# Designing a minibinder against a bS18 acetyltransferase

The target is [ribosomal protein bS18]-alanine N-acetyltransferase from Terriglobia.

Target sequence: MSKSGAEAPRRVNPALQIRPASRDDLPAIAAIQSASPQASSWEPLDYDCYVAVEDGIIRGFLVTRRTAPDEAEILNLAVDPSFRRRGIAKRLAQNALRTSPGRWFLEVRESNRAAIALYESLGFRPVGTRQNYYEHPPEAAIVMSFFS

Starting binder: MSKEEQIKEFSKDLYNKLKKYIGEEEAKEVIKEVIEILEKVKDSDEKFQNTKGFIYNFLINEYVLKQ

The two are predicted to dock like this:
Amino acid sequence: MSKSGAEAPRRVNPALQIRPASRDDLPAIAAIQSASPQASSWEPLDYDCYVAVEDGIIRGFLVTRRTAPDEAEILNLAVDPSFRRRGIAKRLAQNALRTSPGRWFLEVRESNRAAIALYESLGFRPVGTRQNYYEHPPEAAIVMSFFS
Amino acid sequence: MSKEEQIKEFSKDLYNKLKKYIGEEEAKEVIKEVIEILEKVKDSDEKFQNTKGFIYNFLINEYVLKQ
Repeated sequence: MSKSGAEAPRRVNPALQIRPASRDDLPAIAAIQSASPQASSWEPLDYDCYVAVEDGIIRGFLVTRRTAPDEAEILNLAVDPSFRRRGIAKRLAQNALRTSPGRWFLEVRESNRAAIALYESLGFRPVGTRQNYYEHPPEAAIVMSFFS
Repeated sequence: MSKEEQIKEFSKDLYNKLKKYIGEEEAKEVIKEVIEILEKVKDSDEKFQNTKGFIYNFLINEYVLKQ
């Protein structure tokens, strides 16, 4: 009983909520985005944005897009740098994977070991590499896939 | 093109798209906020382009596609 179950009985995360983003969230999301590595430009086509909110403050966000009835992509996932060790990114991604079953794809900078480890912990596996995919600085992307 | 010129051009294009859906008054308020956000990141080419792309996609999705 004094082990894992006692780590944080009234732990924090009951206050963490994940909801669709709204227009009023833009400044908070943009601030988090500007402090984070960025994927390629996105098309403004039928994507969903969700925010993780704790005590009324946005701590992270996730952008996804459904590309086929059984296929989706993670386009962006970012968490406020001050709150990264709390599993917020994992919660955001898990929420999306549970809500939209099927095949999931993403690209991630080859050097972004933390993001790769996170996605592997969710069941994503590398399935390819795209050379010279990212710019500023130039870098290859690891393509990762999940089947649910 | 300078970052100031890029902000002006981007803001003008975005304003013209948004006003058709949310009206001039609200579009002006949104654009004012957009300019403030972009000014904060203009010292980094990477952050500037990424933030500009994010803002465009987010606002079009929220005001045009979901309206």

All structures and binding changes here are computational predictions, not laboratory measurements.

## The early turns of binder helix 3

The first design, Gly53Lys, leaves computed binding about level. Neither glycine nor lysine holds a steady contact with the target, and the binder's Asn50 loses its packing against target Gln38 at no evident cost. The starting binder remains the parent sequence.

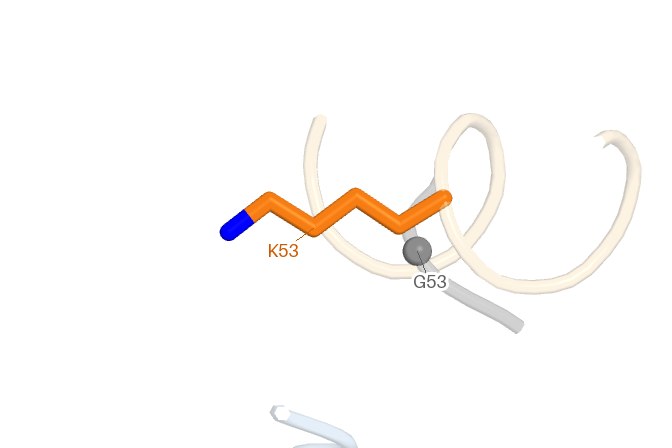
Gly53Lys, with the old residue in gray and the new in orange; target residues, otherwise blue, are too distant to be drawn. Only one of the repeated predictions is pictured each time, with dashes for its possible hydrogen bonds; only those that persist from model to model count as bonds in the text.

Lys47Arg is also neutral by the score and is not kept. Arginine still rests against target Ser34 but lacks lysine's hydrogen bond to its backbone. Meanwhile, the salt bridge to target Arg23 passes from binder Glu26 to Glu33.

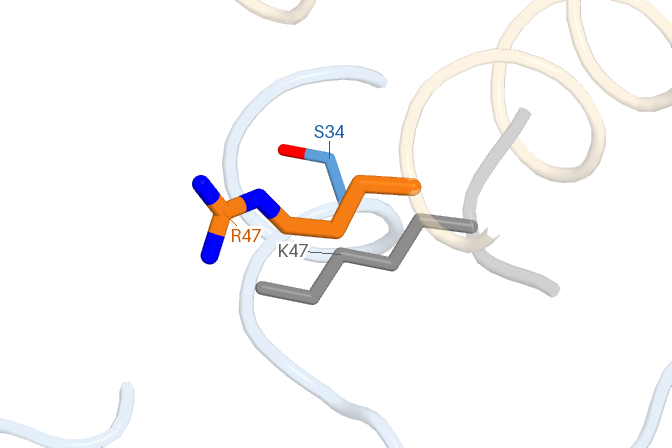
Lys47Arg beside target Ser34.

## The target's Leu26 helix and Tyr47 loop

With Phe54Tyr, the modelled interface deteriorates sharply. Phenylalanine sits against target Leu26, Ile29 and Trp42, whereas the tyrosine design cannot be placed reliably. Burying a hydroxyl among these nonpolar groups may be costly.

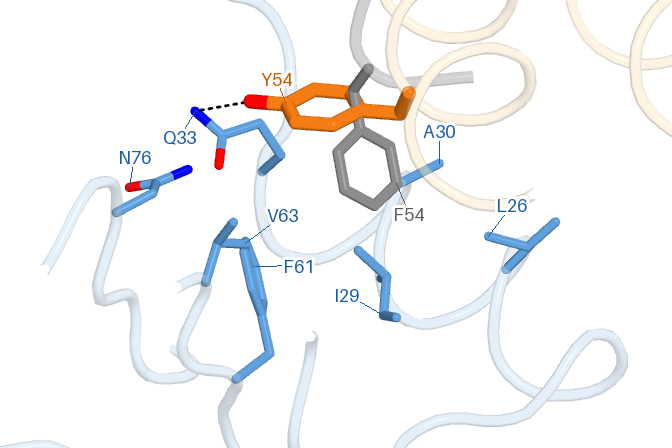
Phe54Tyr among target residues including Leu26, Ile29 and Phe61.

Tyr56Val + Asn61Val is computed to be highly unfavorable, and its binding mode is uncertain. In the parent sequence, Tyr56 has no steady target contact, while Asn61 touches target Tyr47 and hydrogen-bonds to its backbone. Valine's side chain cannot make that bond, although either mutation could be responsible.

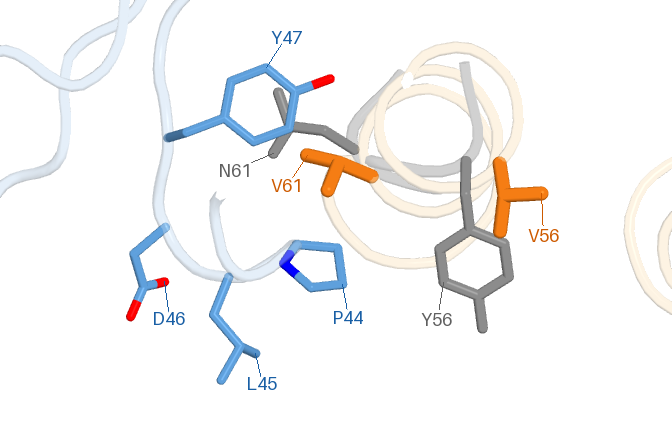
Tyr56Val + Asn61Val with target Pro44, Leu45, Asp46 and Tyr47.

On binder helix 2, Ile37Tyr sends computed binding far down. Isoleucine lies across target Leu26, Pro27 and Ala30; with tyrosine, no dependable arrangement emerges. This nonpolar helical surface may lack room for a long aromatic side chain.

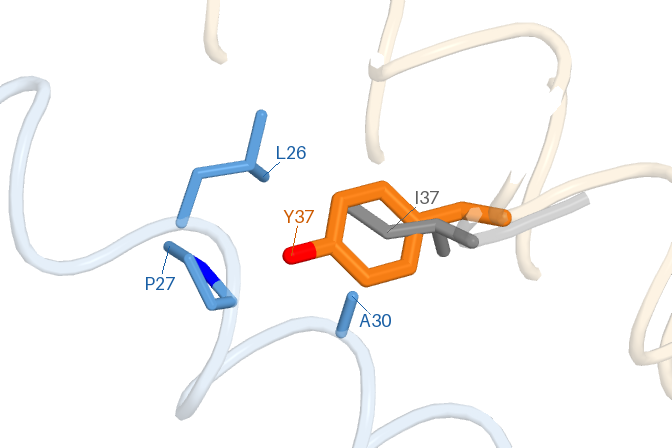
Ile37Tyr facing target Leu26, Pro27 and Ala30.

Asn61Tyr is predicted to destabilize the complex greatly, leaving the binder's position unresolved. A bulky ring probably cannot reproduce the short amide's hydrogen bond to the backbone of target Tyr47.

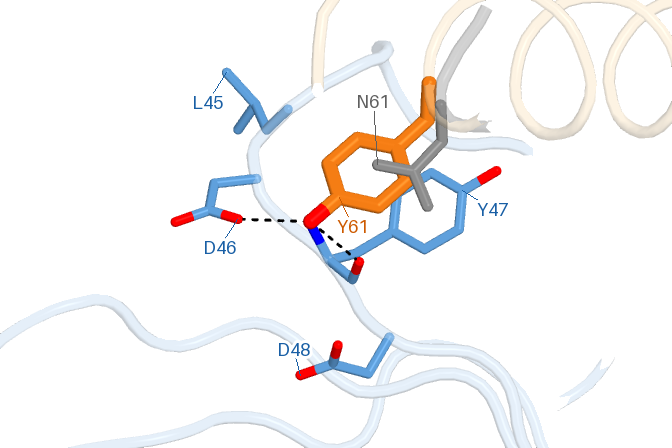
Asn61Tyr alongside target Leu45, Asp46, Tyr47 and Asp48.

Phe54Trp is far inferior by the score and yields no trustworthy docking. Aromatic character is evidently not enough: the larger indole may not fit where phenylalanine meets target Leu26, Ile29 and Trp42.

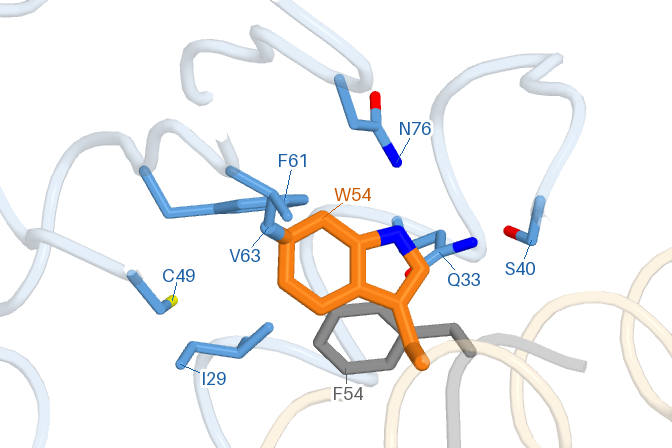
Phe54Trp with nearby target residues including Ile29, Gln33 and Phe61.

With Ile55Val, the modelled interface improves. Valine is one carbon smaller and keeps the contact with target Leu26. Next door, binder Phe54 trades target Leu26 for Gln33, and binder Glu33 replaces Glu26 in the salt bridge to target Arg23. That switch also accompanies the neutral Lys47Arg, so repacking seems the likelier explanation. This design becomes the parent sequence.

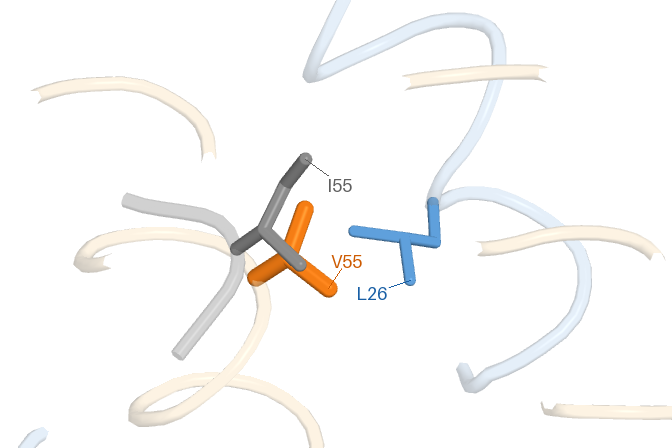
Ile55Val next to target Leu26.

Computed binding drops steeply with Phe54Ser + Tyr63Glu, and the new contacts cannot be assigned. Serine removes the ring that now lies against target Ile29, Gln33 and Phe61. Glutamate could in principle pair with target Arg23, but it replaces a tyrosine that already packs against and hydrogen-bonds to that residue. The two effects cannot be separated.

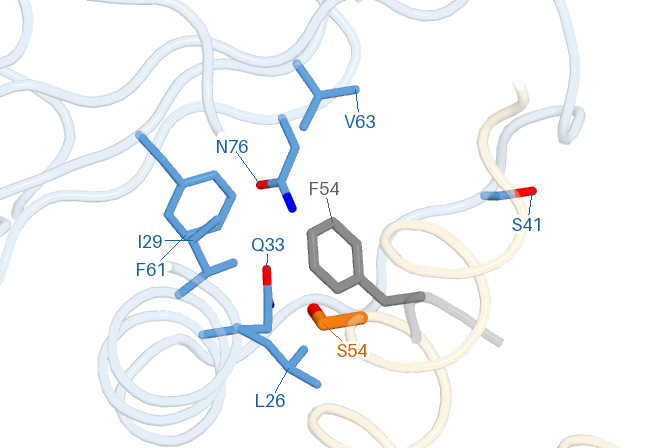
Phe54Ser amid target residues including Ile29, Gln33 and Phe61.

Phe54Leu + Leu59Tyr is computed to be very unfavorable, with no well-defined complex. Leucine at 54 keeps hydrophobicity but gives up the flat ring, while tyrosine at 59 adds bulk where the binder meets target Leu26. Either could spoil the fit.

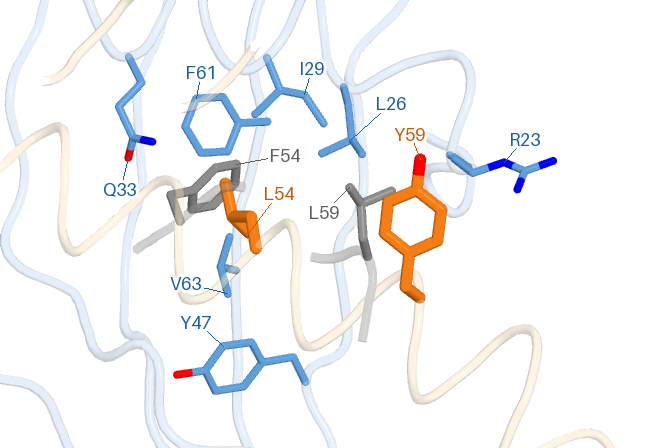
Phe54Leu + Leu59Tyr with target residues including Arg23, Leu26, Ile29 and Phe61.

## Around target Ser41 and Ser34

Val30Ile + Gly53Glu is inferior to the parent sequence by the score. Isoleucine preserves valine's contact with target Arg23. Glutamate reaches target Ser41, where glycine only grazes Trp42, and binder Phe54 regains target Leu26. These contacts do not explain the decline.

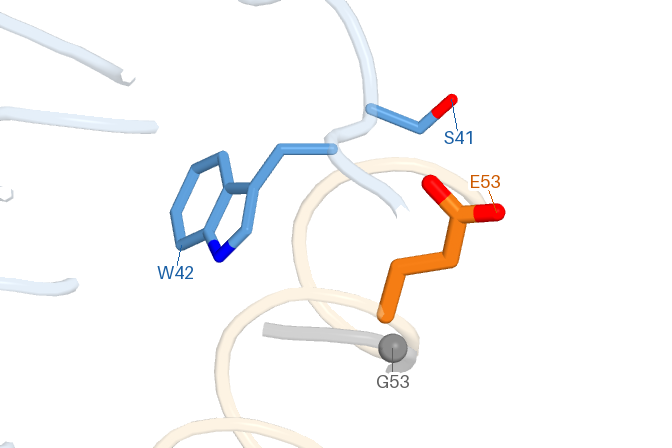
Gly53Glu near target Ser41 and Trp42.

Val41Leu + Lys47Arg makes little difference to computed binding. Both original residues only brush target Ser34; now leucine packs against it and arginine hydrogen-bonds to its backbone. Extra contact here seems to count for little, and neither mutation is carried forward.

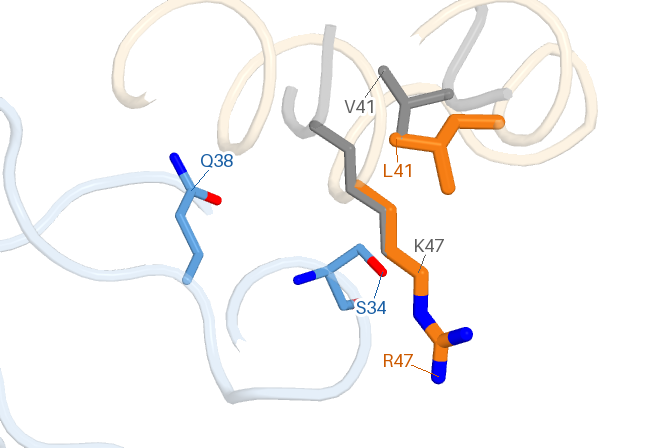
Val41Leu + Lys47Arg with target Ser34 and Gln38.

## Between target Tyr47 and Arg23

Asn50Tyr + Asn61Trp is predicted to destabilize the complex severely, and the binder finds no reliable placement. Large rings replace small amides that touch target Gln38 and Tyr47, respectively. Given the result for Asn61Tyr alone, losing Asn61 may be enough to explain this.

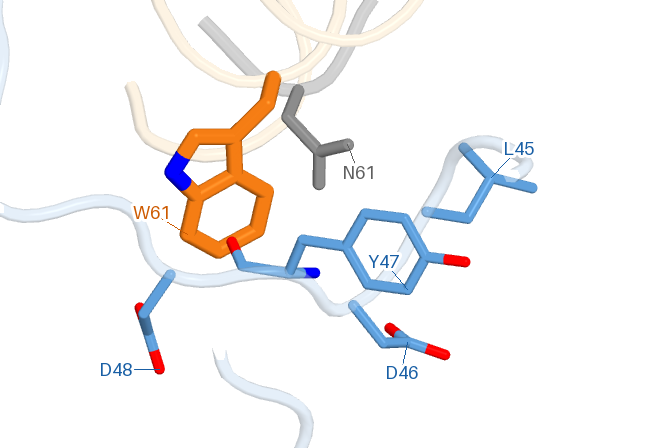
Asn61Trp by target Leu45, Asp46, Tyr47 and Asp48.

Under Phe58Leu, the modelled interface deteriorates greatly. Phenylalanine spans target Ala21, Arg23, Leu26 and Ile29, and its backbone hydrogen-bonds to target Tyr47. The new geometry is uncertain, but leucine is probably too small to cover the same surface.

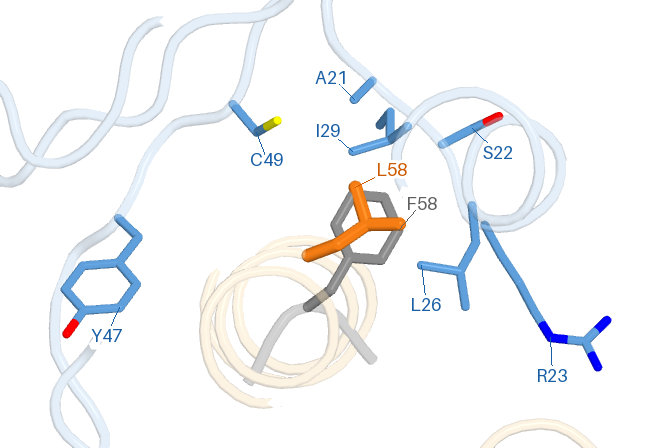
Phe58Leu among target residues including Arg23, Leu26, Ile29 and Tyr47.

Val30Trp + Ile37Leu is much inferior by the score, with no convincing binding mode. Tryptophan may crowd target Arg23, which valine touches, or leucine's different branching may fit poorly against target Leu26, Pro27 and Ala30. Neither mutation is tested alone.

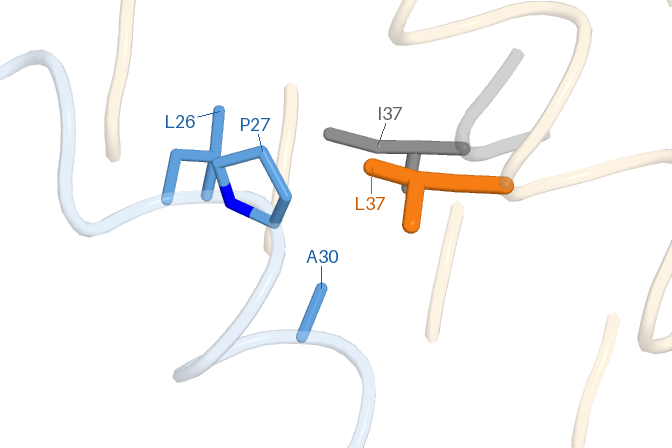
Ile37Leu opposite target Leu26, Pro27 and Ala30.

## The target loop at Pro44 and Leu45

With Ile60Leu + Leu65Pro, computed binding goes up sharply. Leu60 rests on target Pro44, where isoleucine has no steady contact, while Pro65 gives up leucine's packing against target Leu45 and Asp46. Binder Asn61 gains a backbone-to-backbone hydrogen bond with target Pro44, and binder Leu59 reaches target Arg23. Binder Lys66 exchanges a salt bridge to target Asp48 for contact with Asp46.

Leucine's shape and proline's restricted backbone may together seat the binder better along this loop. The double mutant becomes the parent sequence.

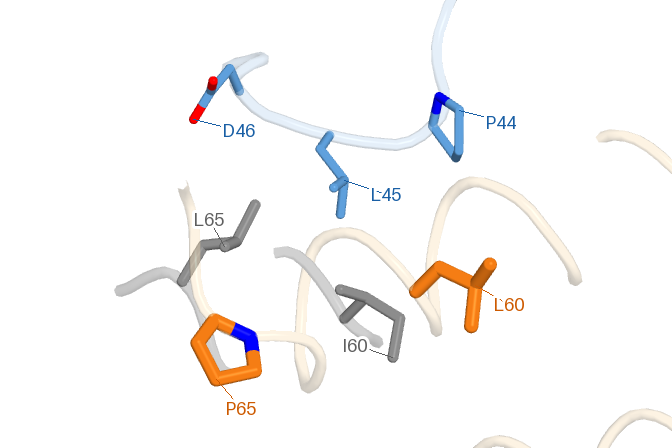
Ile60Leu + Leu65Pro along target Pro44, Leu45 and Asp46.

Val64Glu is computed to be strongly unfavorable. Valine leans on target Leu45, whereas glutamate has no steady partner, plausibly because a charge suits that nonpolar spot poorly. Farther away, binder Asn50 loses its hydrogen bonds and packing with target Gln33. New contacts, including binder Glu46 against target His136, do not compensate.

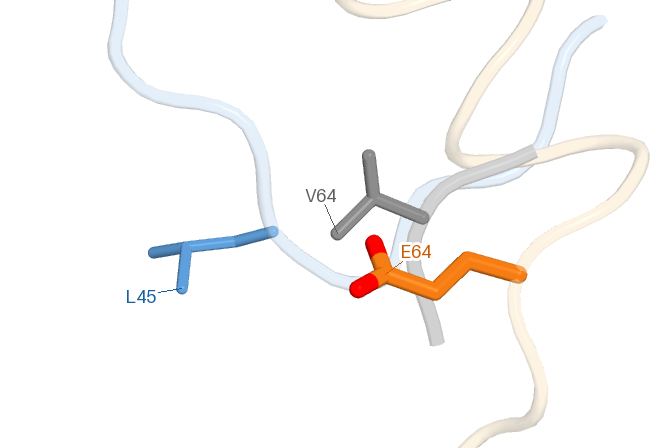
Val64Glu beside target Leu45.

Leu60Ile, which restores the original residue while retaining Pro65, lowers computed binding. Isoleucine still touches target Pro44, but binder Asn61 loses its hydrogen bonds to the backbones of target Pro44 and Asp46. This isolates a contribution from Leu60, whose branching may help align its neighbor with the loop. Leucine stays.

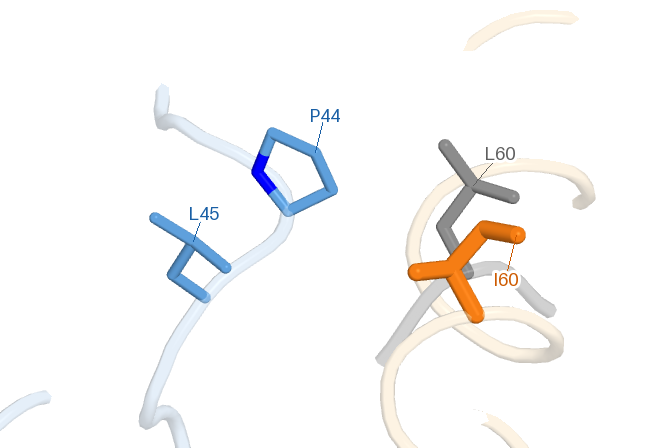
Leu60Ile with target Pro44 and Leu45.

## The interface as a whole

The best design is Ile55Val + Ile60Leu + Leu65Pro, far superior to the start by the score and with a confidently predicted interface.

Final binder: MSKEEQIKEFSKDLYNKLKKYIGEEEAKEVIKEVIEILEKVKDSDEKFQNTKGFVYNFLLNEYVPKQ

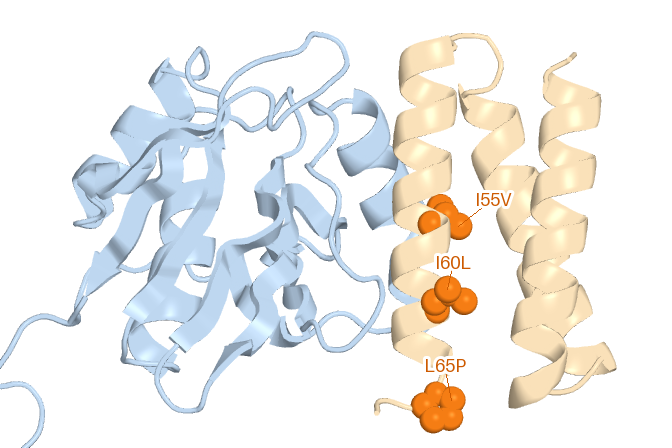
The final complex, with the target pale blue, the binder pale orange and the mutated side chains as orange spheres.

The predictions favor a closely fitted hydrophobic center: binder Phe54 and Phe58, supported by aliphatic Ile37, Val55 and Leu59, over the surface around target Leu26, Ile29 and Ala30. Along the target's Pro44 to Tyr47 loop, they favor leucine at binder position 60, a small hydrogen-bonding amide at 61 and nonpolar valine at 64. The binder's Pro65 is compatible with this arrangement, though its own contribution is not isolated.

Polar contacts complete the modelled interface, with binder Asn50 engaging target Gln33, and binder Glu33 and Tyr63 engaging target Arg23. The predictions argue against replacing either central phenylalanine, placing bulky rings at binder positions 37 or 61, or putting a negative charge at 64. The longer side chains tried at 41, 47 and 53 bring no computed benefit.